# Shaping a minibinder to a ribulose-phosphate 3-epimerase

A tryptophan sat on a loop at one edge of our site. From there the surface ran across neighbouring loops and strands to a pair of helices, mixing charged side chains with small nonpolar patches. The target was ribulose-phosphate 3-epimerase from Blautia, possibly just one domain of it, and the binder was a 63-residue minibinder. Every structure and binding effect here was computed rather than measured.

The target sequence: MRMYHIAPTLLCADLFQMRESMDILDRMGIDWFHIDVMDGSFVPNFAFGTDFLRQMTAVGKSPFYLHLMVTRPEEYVDLYAEAGVEYYCFHYEAVKNPFRLCQKIRVQGMKPAIALNPAAPIHVLRDLIPYLDAVTLMSVEPGFSGQNFMDFTYRRIGALRAMAKGHKLLIEVDGGIDNEIAKKCIDAGCDVVVGGYFTLFQKGKSIEDNYEAFQRAVEGCRTGG

The starting binder: MSDPDFTPEDEALAREAVRLYKSGTIPSPENYRRRRAIYARLRKKFGIGSKRLEAVIEELLRE

Co-folded model of the target and the binder:
């Protein structure tokens, strides 16, 4: 399977053209759809209700990576398993018993992932890595699109990649990423960047043109991790 | 209330789903949709949250 290094965030898509946007992205090739859920408590914002998410998973061809910015991520495992989510990504900061949650996620057929806020130390993941399929490193604080990438993220990617040596771990980076930053993230050890307003959904350009520009920018980067 | 029987066909489907689950880092669209179909069928028969279905899947994951 070819790795594309890109996961579009549907938070940045034109909501009135969601079906068409997803069809284009599926045709051109992506690693997964990145879907945000925000509960107004973990972050001061709200995103995608369950009915809208189920409609998206009914038409999308690529896997869905669920980014849960919610205070009780333990409570929704069965719901999102039924919705057909592939990756169930919960914030480290929201969960007291992450090993137990990872097991529950796997038993329901999903792949557990952890998101870390920019201020969270990488070393908290050391013993969790064998139980995870992926990590999302936030390069902005969660809750709002359009924020600027925090440059110390490159060091954090490298630290996580080194810590995960000998384990199959996908590293996703989310927040403020343009094509030049994406190249640097991938060179630092990131597998997939989240594509938003600065990549796939740039105003005045088609998704197709934005996608092609992204792929040219990351051509020749390291492959896989 | 009596639980449905876990038949050899059900076991074969569960084994296929777990095999596909383990078979790479990022699933192909075909892998992803096949596993969703299997889980949907098993959940329809046994119910989401079935302890018996969970125990079978957990055991297969350990193999």
């Amino acid at each position: 399977m070819r790795m594309y290094h890109i996961a579009p965030t549907l938070l940045c898509a034109d909501l009135f053209q969601m079906r068409e946007s997803m069809d284009i992205l599926d045709r051109m090739g992506i690693d997964w759809f990145h879907i945000d859920v925000m509960d107004g408590s973990f972050v001061p914002n709200f995103a995608f209700g369950t009915d809208f998410l189920r409609q998206m998973t009914a038409v999308g061809k690529s896997p869905f990576y669920l980014h849960l910015m919610v205070t009780r991520p333990e409570e929704y495992v069965d719901l999102y398993a039924e919705a057909g989510v592939e990756y169930y990504c919960f914030h480290y900061e929201a969960v007291k018993n992450p090993f137990r949650l990872c097991q529950k996620i796997r038993v329901q057929g999903m792949k557990p992932a952890i998101a870390l806020n920019p201020a969270a130390p990488i070393h908290v993941l050391r013993d969790l890595i064998p139980y995870l399929d992926a990590v999302t490193l936030m390069s902005v604080e969660p809750g709002f699109s359009g924020q600027n990438f925090m440059d110390f993220t490159y060091r954090r990617i490298g630290a996580l990649r080194a810590m995960a040596k000998g384990h199959k771990l996908l590293i996703e980076v989310d927040g403020g990423i343009d094509n030049e930053i994406a190249k640097k993230c991938i060179d630092a050890g990131c597998d997939v960047v989240v594509g938003g307003y600065f990549t796939l959904f740039q105003k005045g350009k088609s998704i197709e043109d934005n996608y092609e520009a992204f792929q040219r920018a990351v051509e020749g980067c390291r492959t896989g991790g | 209330m009596s639980d449905p029987d876990f038949t050899p066909e059900d076991e074969a489907l569960a084994r296929e789903a777990v095999r596909l689950y383990k078979s790479g880092t990022i699933p192909s669209p075909e892998n992803y949709r096949r596993r969703r179909a299997i889980y949907a069928r098993l959940r329809k028969k046994f119910g989401i949250g079935s302890k018996r279905l969970e125990a079978v899947i957990e055991e297969l994951l350990r193999e």

The binder presented Tyr21 from its first helix, followed by a loop, a second helix, another loop and a third helix. All edits were made to the binder, each set on the current lead, which at first was the starting design.

## Asp43, Thr57 and Ile58

With aspartate in place of Arg43, threonine in place of Ile57 and isoleucine in place of Glu58, predicted binding deteriorated sharply. Arg43, on the second helix, had lain against target Ala81 and hydrogen-bonded to target Gln108; the short aspartate found no lasting partner. On the third helix, both new residues still touched target Val107, but Ile58 gave up the hydrogen bond to target Gln103. Either loss could have mattered, and the starting design stayed.

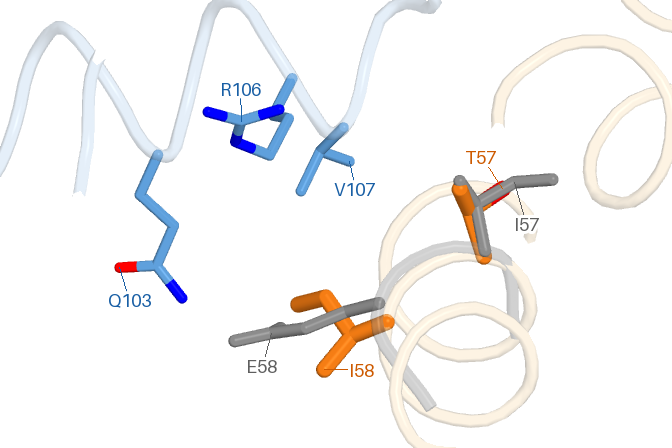
Isoleucine in place of Glu58 and threonine in place of Ile57, near target Gln103, Arg106 and Val107, with old side chains gray, new ones orange and target residues blue. In every panel, a dashed line is a polar contact in that particular model; the discussion ignores those that don't recur across predictions.

## Ile27, Leu36 and Thr57

When isoleucine in place of Pro27, leucine in place of Arg36 and threonine in place of Ile57 were introduced, predicted binding held steady. In the first loop, Ile27 kept proline's contacts with target Pro63 and Glu86. Leu36 still touched target Gly84 but could not hydrogen-bond to the backbone of target Thr57. The binder's own Thr57 appeared tolerable, shifting suspicion for the previous result toward Asp43 and Ile58. Nothing was carried forward.

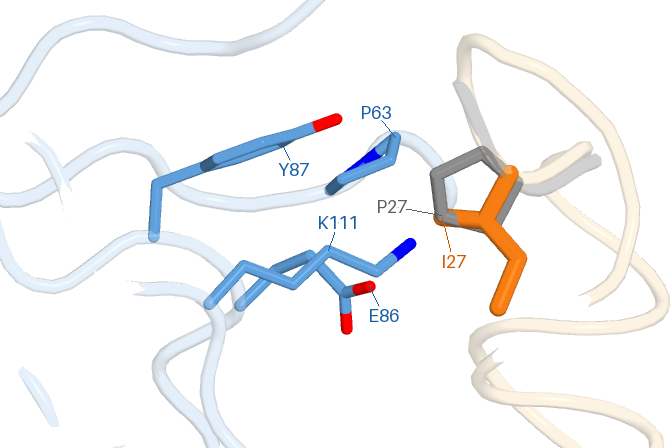
Isoleucine in place of Pro27, near target Pro63, Glu86, Tyr87 and Lys111.

## Leu27, Phe36 and Gln43

Leucine in place of Pro27, phenylalanine in place of Arg36 and glutamine in place of Arg43 rendered the binder far less sticky in the prediction. No reliable bound arrangement emerged, so there were no new contacts to read. Both arginines had donated hydrogen bonds to the target's backbone, and losing them together may have been costly. The edits were dropped.

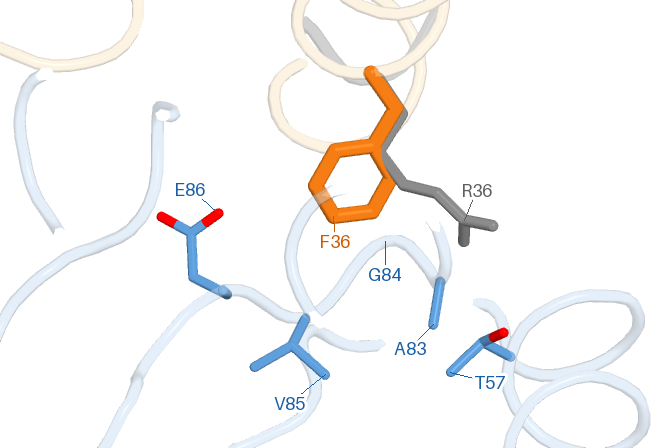
Phenylalanine in place of Arg36, laid onto the earlier design's pose near target Thr57, Gly84 and Glu86.

## Val26, His27 and Tyr61

For valine in place of Ile26, histidine in place of Pro27 and tyrosine in place of Leu61, predicted affinity went down steeply. The smaller Val26 kept target Leu170 but lost Asp31 and Trp32, our tryptophan. His27 left target Pro63 and Glu86 for Tyr4 and Asp31, while Tyr61 stayed against target Arg106. Binder Tyr21 also lost target Gly109 and Met110, suggesting that the disturbance spread beyond the loop. The current lead stood.

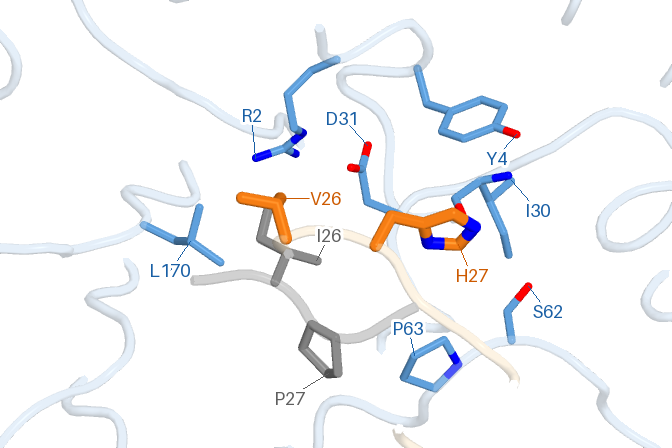
Histidine in place of Pro27 and valine in place of Ile26, with the old binder laid onto the new pose near target Tyr4, Asp31, Pro63 and Leu170.

## Glu32, Lys33 and Phe61

With glutamate in place of Tyr32, lysine in place of Arg33 and phenylalanine in place of Leu61, modelled binding came out far weaker. The complex could not be placed with confidence. Arg33 had only grazed the target, but Tyr32 had spread across target Ser62, Pro63, Phe64 and Glu86 and hydrogen-bonded to the Gly84 backbone. Trading that ring for a negative charge near Glu86 was a plausible cause, though untested alone. None of the edits survived.

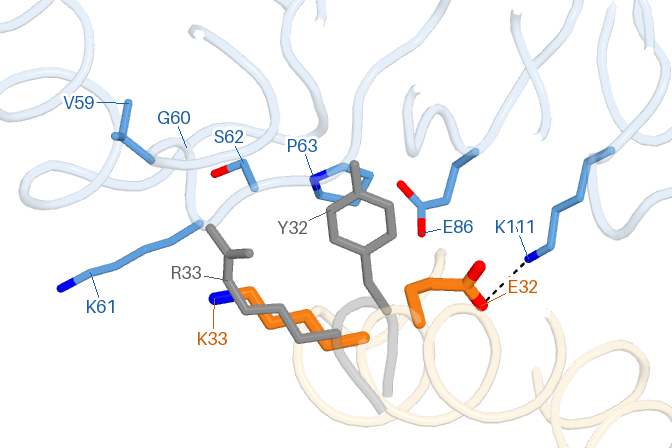
Glutamate in place of Tyr32 and lysine in place of Arg33, near target Lys61, Ser62, Pro63 and Glu86.

## Asp28, Pro35 and Arg61

After aspartate in place of Ser28, proline in place of Arg35 and arginine in place of Leu61, predicted binding deteriorated badly. Again the model offered no trustworthy complex. Ser28 had no stable contact to lose, but Pro35 removed a salt bridge to target Glu86 and may have disrupted the second helix. Arg61 would also have brought a positive charge toward target Arg106. The starting design remained.

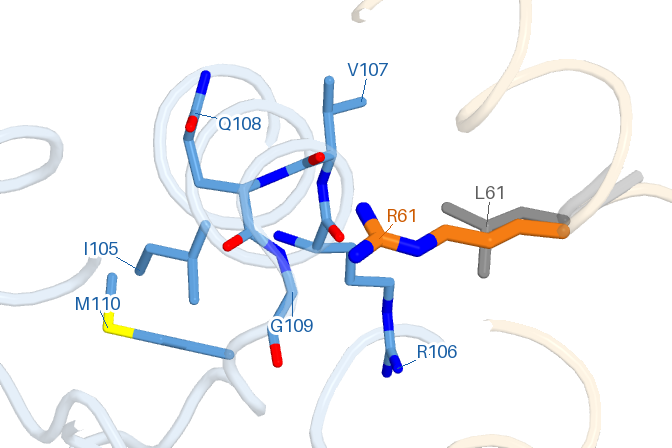
Arginine in place of Leu61, laid onto the earlier design's pose near target Arg106 and Val107.

## Leu25 and Lys36

When leucine in place of Thr25 and lysine in place of Arg36 were introduced, predicted binding improved. Threonine's side chain had touched only target Leu170. Leucine also reached Asp133, Lys168 and Leu169, keeping the backbone hydrogen bond to target Tyr87. Lys36 preserved arginine's bond to the target Thr57 backbone. Fuller nonpolar packing at position 25 seemed the likelier benefit, and both edits entered the current lead.

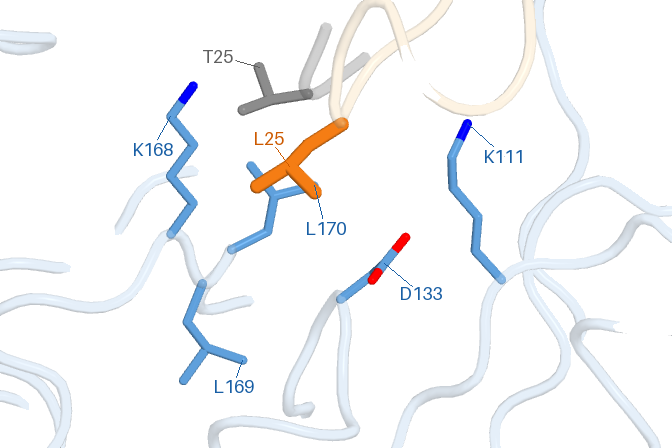
Leucine in place of Thr25, near target Asp133, Lys168, Leu169 and Leu170.

## Met26, Ala54 and Lys61

Methionine in place of Ile26, alanine in place of Glu54 and lysine in place of Leu61 made the modelled binder much less sticky. Met26 kept target Trp32 and Leu170 and added Asp31. Ala54 removed an acid from beside target Asp78 but lost a hydrogen bond to target Gln108. Lys61 left target Val107 and only brushed Arg106, perhaps repelled by it. The current lead was unchanged.

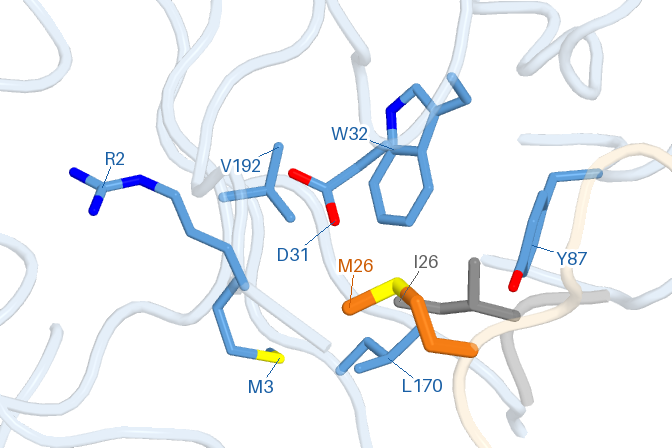
Methionine in place of Ile26, near target Asp31, Trp32 and Leu170.

## Tyr24, His43 and Arg48

For tyrosine in place of Gly24, histidine in place of Arg43 and arginine in place of Ile48, predicted affinity fell a long way. Tyr24 merely kept glycine's backbone bond to target Lys111. Arg48, in the second loop, lay against target Asp78 and Glu82 without forming a salt bridge. His43 lost arginine's bonds to the target Ala81 and Gln108 backbones and scarcely reached the surface, which may explain the decline. All were discarded.

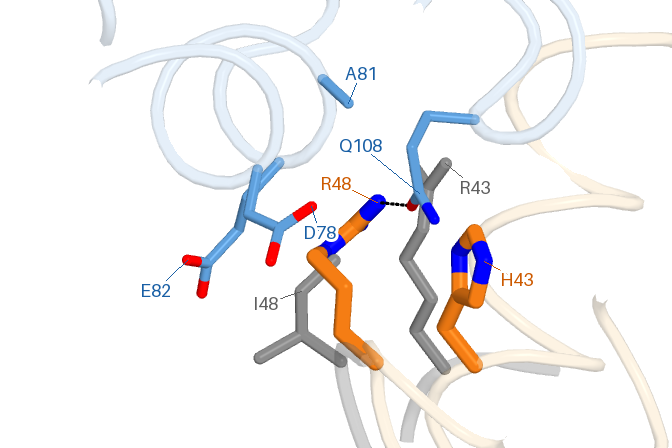
Arginine in place of Ile48 and histidine in place of Arg43, near target Asp78, Ala81, Glu82 and Gln108.

## Phe43 and Val57

With phenylalanine in place of Arg43 and valine in place of Ile57, computed binding came out about equal to the current lead's. Phe43 gave up arginine's hydrogen bonds but rested on target Ala81 and Glu82, so broad packing apparently could stand in for them. Val57 still met target Val107. Neither edit was kept at this stage.

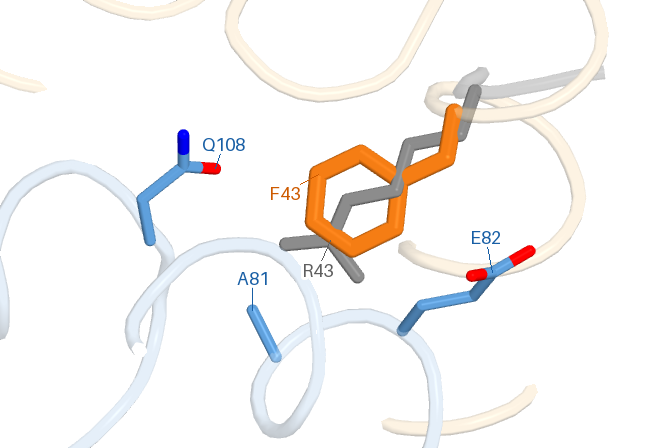
Phenylalanine in place of Arg43, near target Ala81, Glu82 and Gln108.

## Gln33, Phe43 and Val48

After glutamine in place of Arg33, phenylalanine in place of Arg43 and valine in place of Ile48, predicted binding improved. Arg33 had lacked a dependable partner, whereas Gln33 hydrogen-bonded to the backbone of target Gly60 and Lys61. Phe43 sat as before, and Val48 touched target Glu82 as well as Asp78. Since Phe43 had brought no gain alongside Val57, its new companions probably contributed. This design became the current lead.

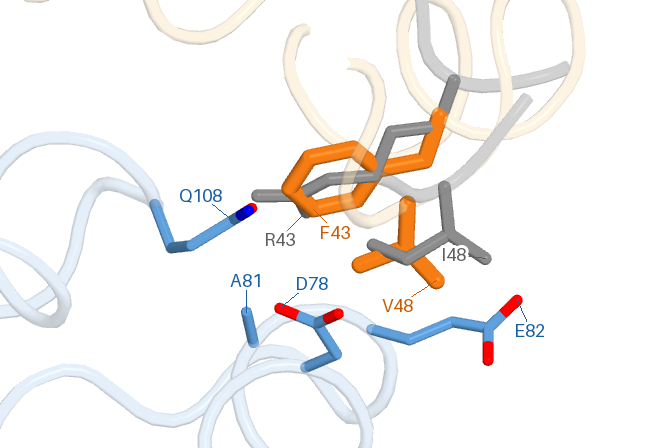
Phenylalanine in place of Arg43 and valine in place of Ile48, near target Asp78, Ala81, Glu82 and Gln108.

## Met25, Phe33 and Leu43

When methionine in place of Leu25, phenylalanine in place of Gln33 and leucine in place of Phe43 were introduced, predicted binding declined steeply. Each edit gave something up. Met25 lost target Asp133, Phe33 touched target Lys61 without glutamine's hydrogen bonds, and Leu43 hardly reached target Ala81 and Glu82. None was retained.

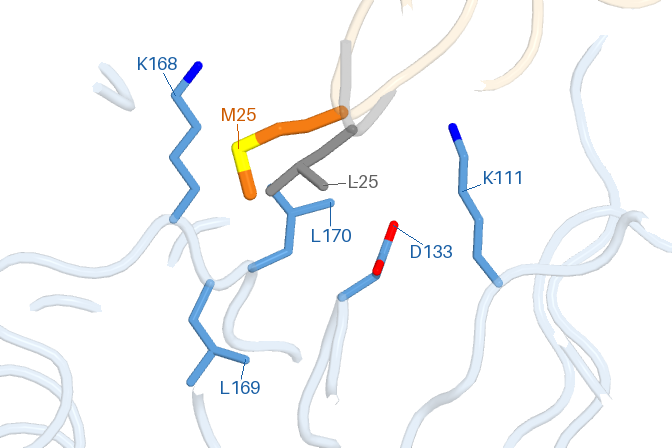
Methionine in place of Leu25, near target Asp133, Lys168, Leu169 and Leu170.

## Lys35, Lys54 and Val57

Lysine in place of Arg35, lysine in place of Glu54 and valine in place of Ile57 rendered the binder stickier in the prediction. Lys35 kept the salt bridge to target Glu86 and a bond to the Gly109 backbone, without arginine's close approach to the positive target Lys111. Lys54 turned a like-charge encounter with target Asp78 into a salt bridge, though it surrendered glutamate's links to target Lys104 and the hydrogen bond to Gln108. Val57 stayed on target Val107. Better charge matching was the likely explanation, and all three edits joined the current lead.

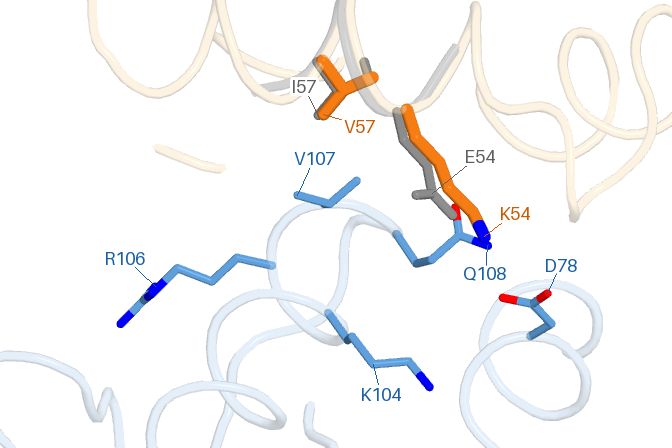
Lysine in place of Glu54 and valine in place of Ile57, near target Asp78, Lys104, Val107 and Gln108.

## Phe27 and Gln35

For phenylalanine in place of Pro27 and glutamine in place of Lys35, predicted affinity dropped sharply. No credible bound structure resulted. Both original residues had met target Glu86: neutral glutamine could not keep the salt bridge, and phenylalanine may have fitted poorly where proline had sat. The two effects could not be separated, and both edits were dropped.

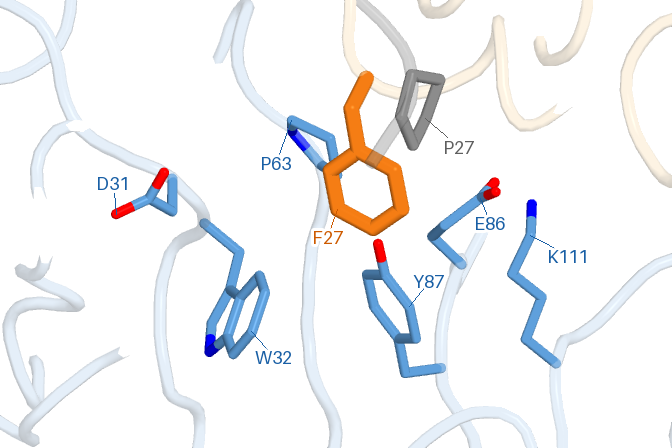
Phenylalanine in place of Pro27, laid onto the earlier design's pose near target Trp32, Pro63, Glu86 and Tyr87.

## His26, Arg36 and Trp43

With histidine in place of Ile26, arginine in place of Lys36 and tryptophan in place of Phe43, predicted binding came out roughly level. His26 kept target Trp32 and traded Leu170 for Met3 and a hydrogen bond to Asp31. Arg36 and Trp43 largely reproduced their predecessors' contacts, while binder Pro27 and Tyr32 lost some packing. Gains and losses may have cancelled, and the current lead stayed.

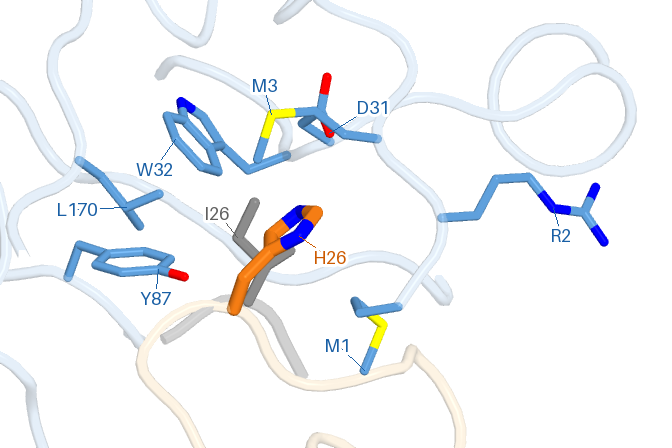
Histidine in place of Ile26, near target Met3, Asp31, Trp32 and Leu170.

## Met25, Val29 and Leu43

After methionine in place of Leu25, valine in place of Pro29 and leucine in place of Phe43, predicted binding deteriorated. Val29 kept proline's contact with target Lys61. As before, Met25 lost target Asp133, Leu43 made only glancing contact, and binder Tyr32 slipped off target Phe64. The repetition implicated Met25, Leu43 or both, and the edits were set aside.

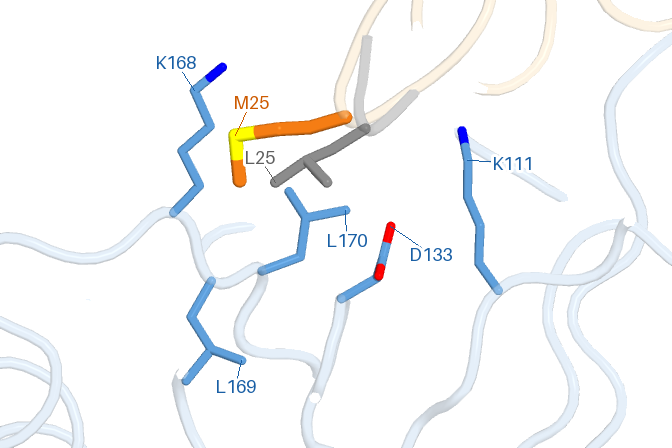
Methionine in place of Leu25, near target Lys111, Asp133, Lys168 and Leu170.

## What this target wanted

The best design overall combined Leu25, Gln33, Lys35, Lys36, Phe43, Val48, Lys54 and Val57. It was predicted to bind far better than the start, with a confidently modelled interface.

Its sequence: MSDPDFTPEDEALAREAVRLYKSGLIPSPENYQRKKAIYARLFKKFGVGSKRLKAVVEELLRE

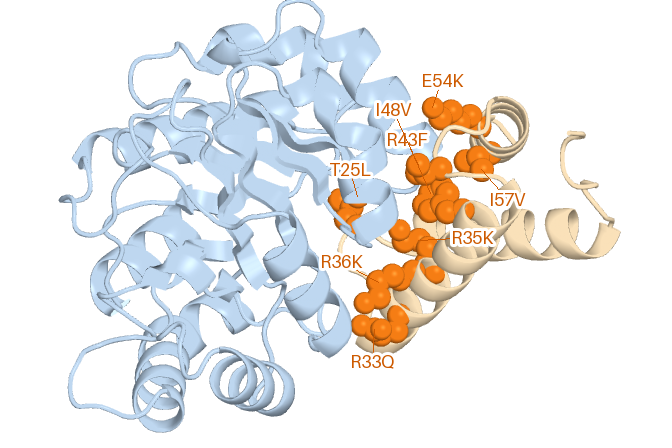
The whole final complex, with the target pale blue, the binder pale orange and side chains that differ from the start shown as orange spheres.

Since edits always came in groups, each preference was an inference. The predictions favored keeping two binder tyrosines: Tyr21, never edited, against target Arg106 and Gly109 through Lys111, and Tyr32 across the stretch around target Pro63. They favored leucine at binder position 25 beside target Leu169 and Leu170, and a large aromatic at 43 over target Ala81 and Glu82, where arginine also served. Compact valines suited binder positions 48 and 57, with Leu61 against target Arg106 and Val107.

For polar contacts, the predictions favored lysines at binder positions 35 and 54, facing target Glu86 and Asp78, and glutamine at 33 to meet exposed target backbone. Binder Glu58 retained its bond to target Gln103. Position 36 accepted lysine, arginine or leucine, position 26 isoleucine or histidine beside target Trp32, and position 27 proline or isoleucine.

The predictions argued against removing binder Tyr32 or the positive charge at 35, and against methionine at 25. Leucine or aromatic rings at 27, aspartate, glutamine, histidine or leucine at 43, and aromatic or positive replacements for Leu61 likewise appeared only in designs expected to bind more weakly.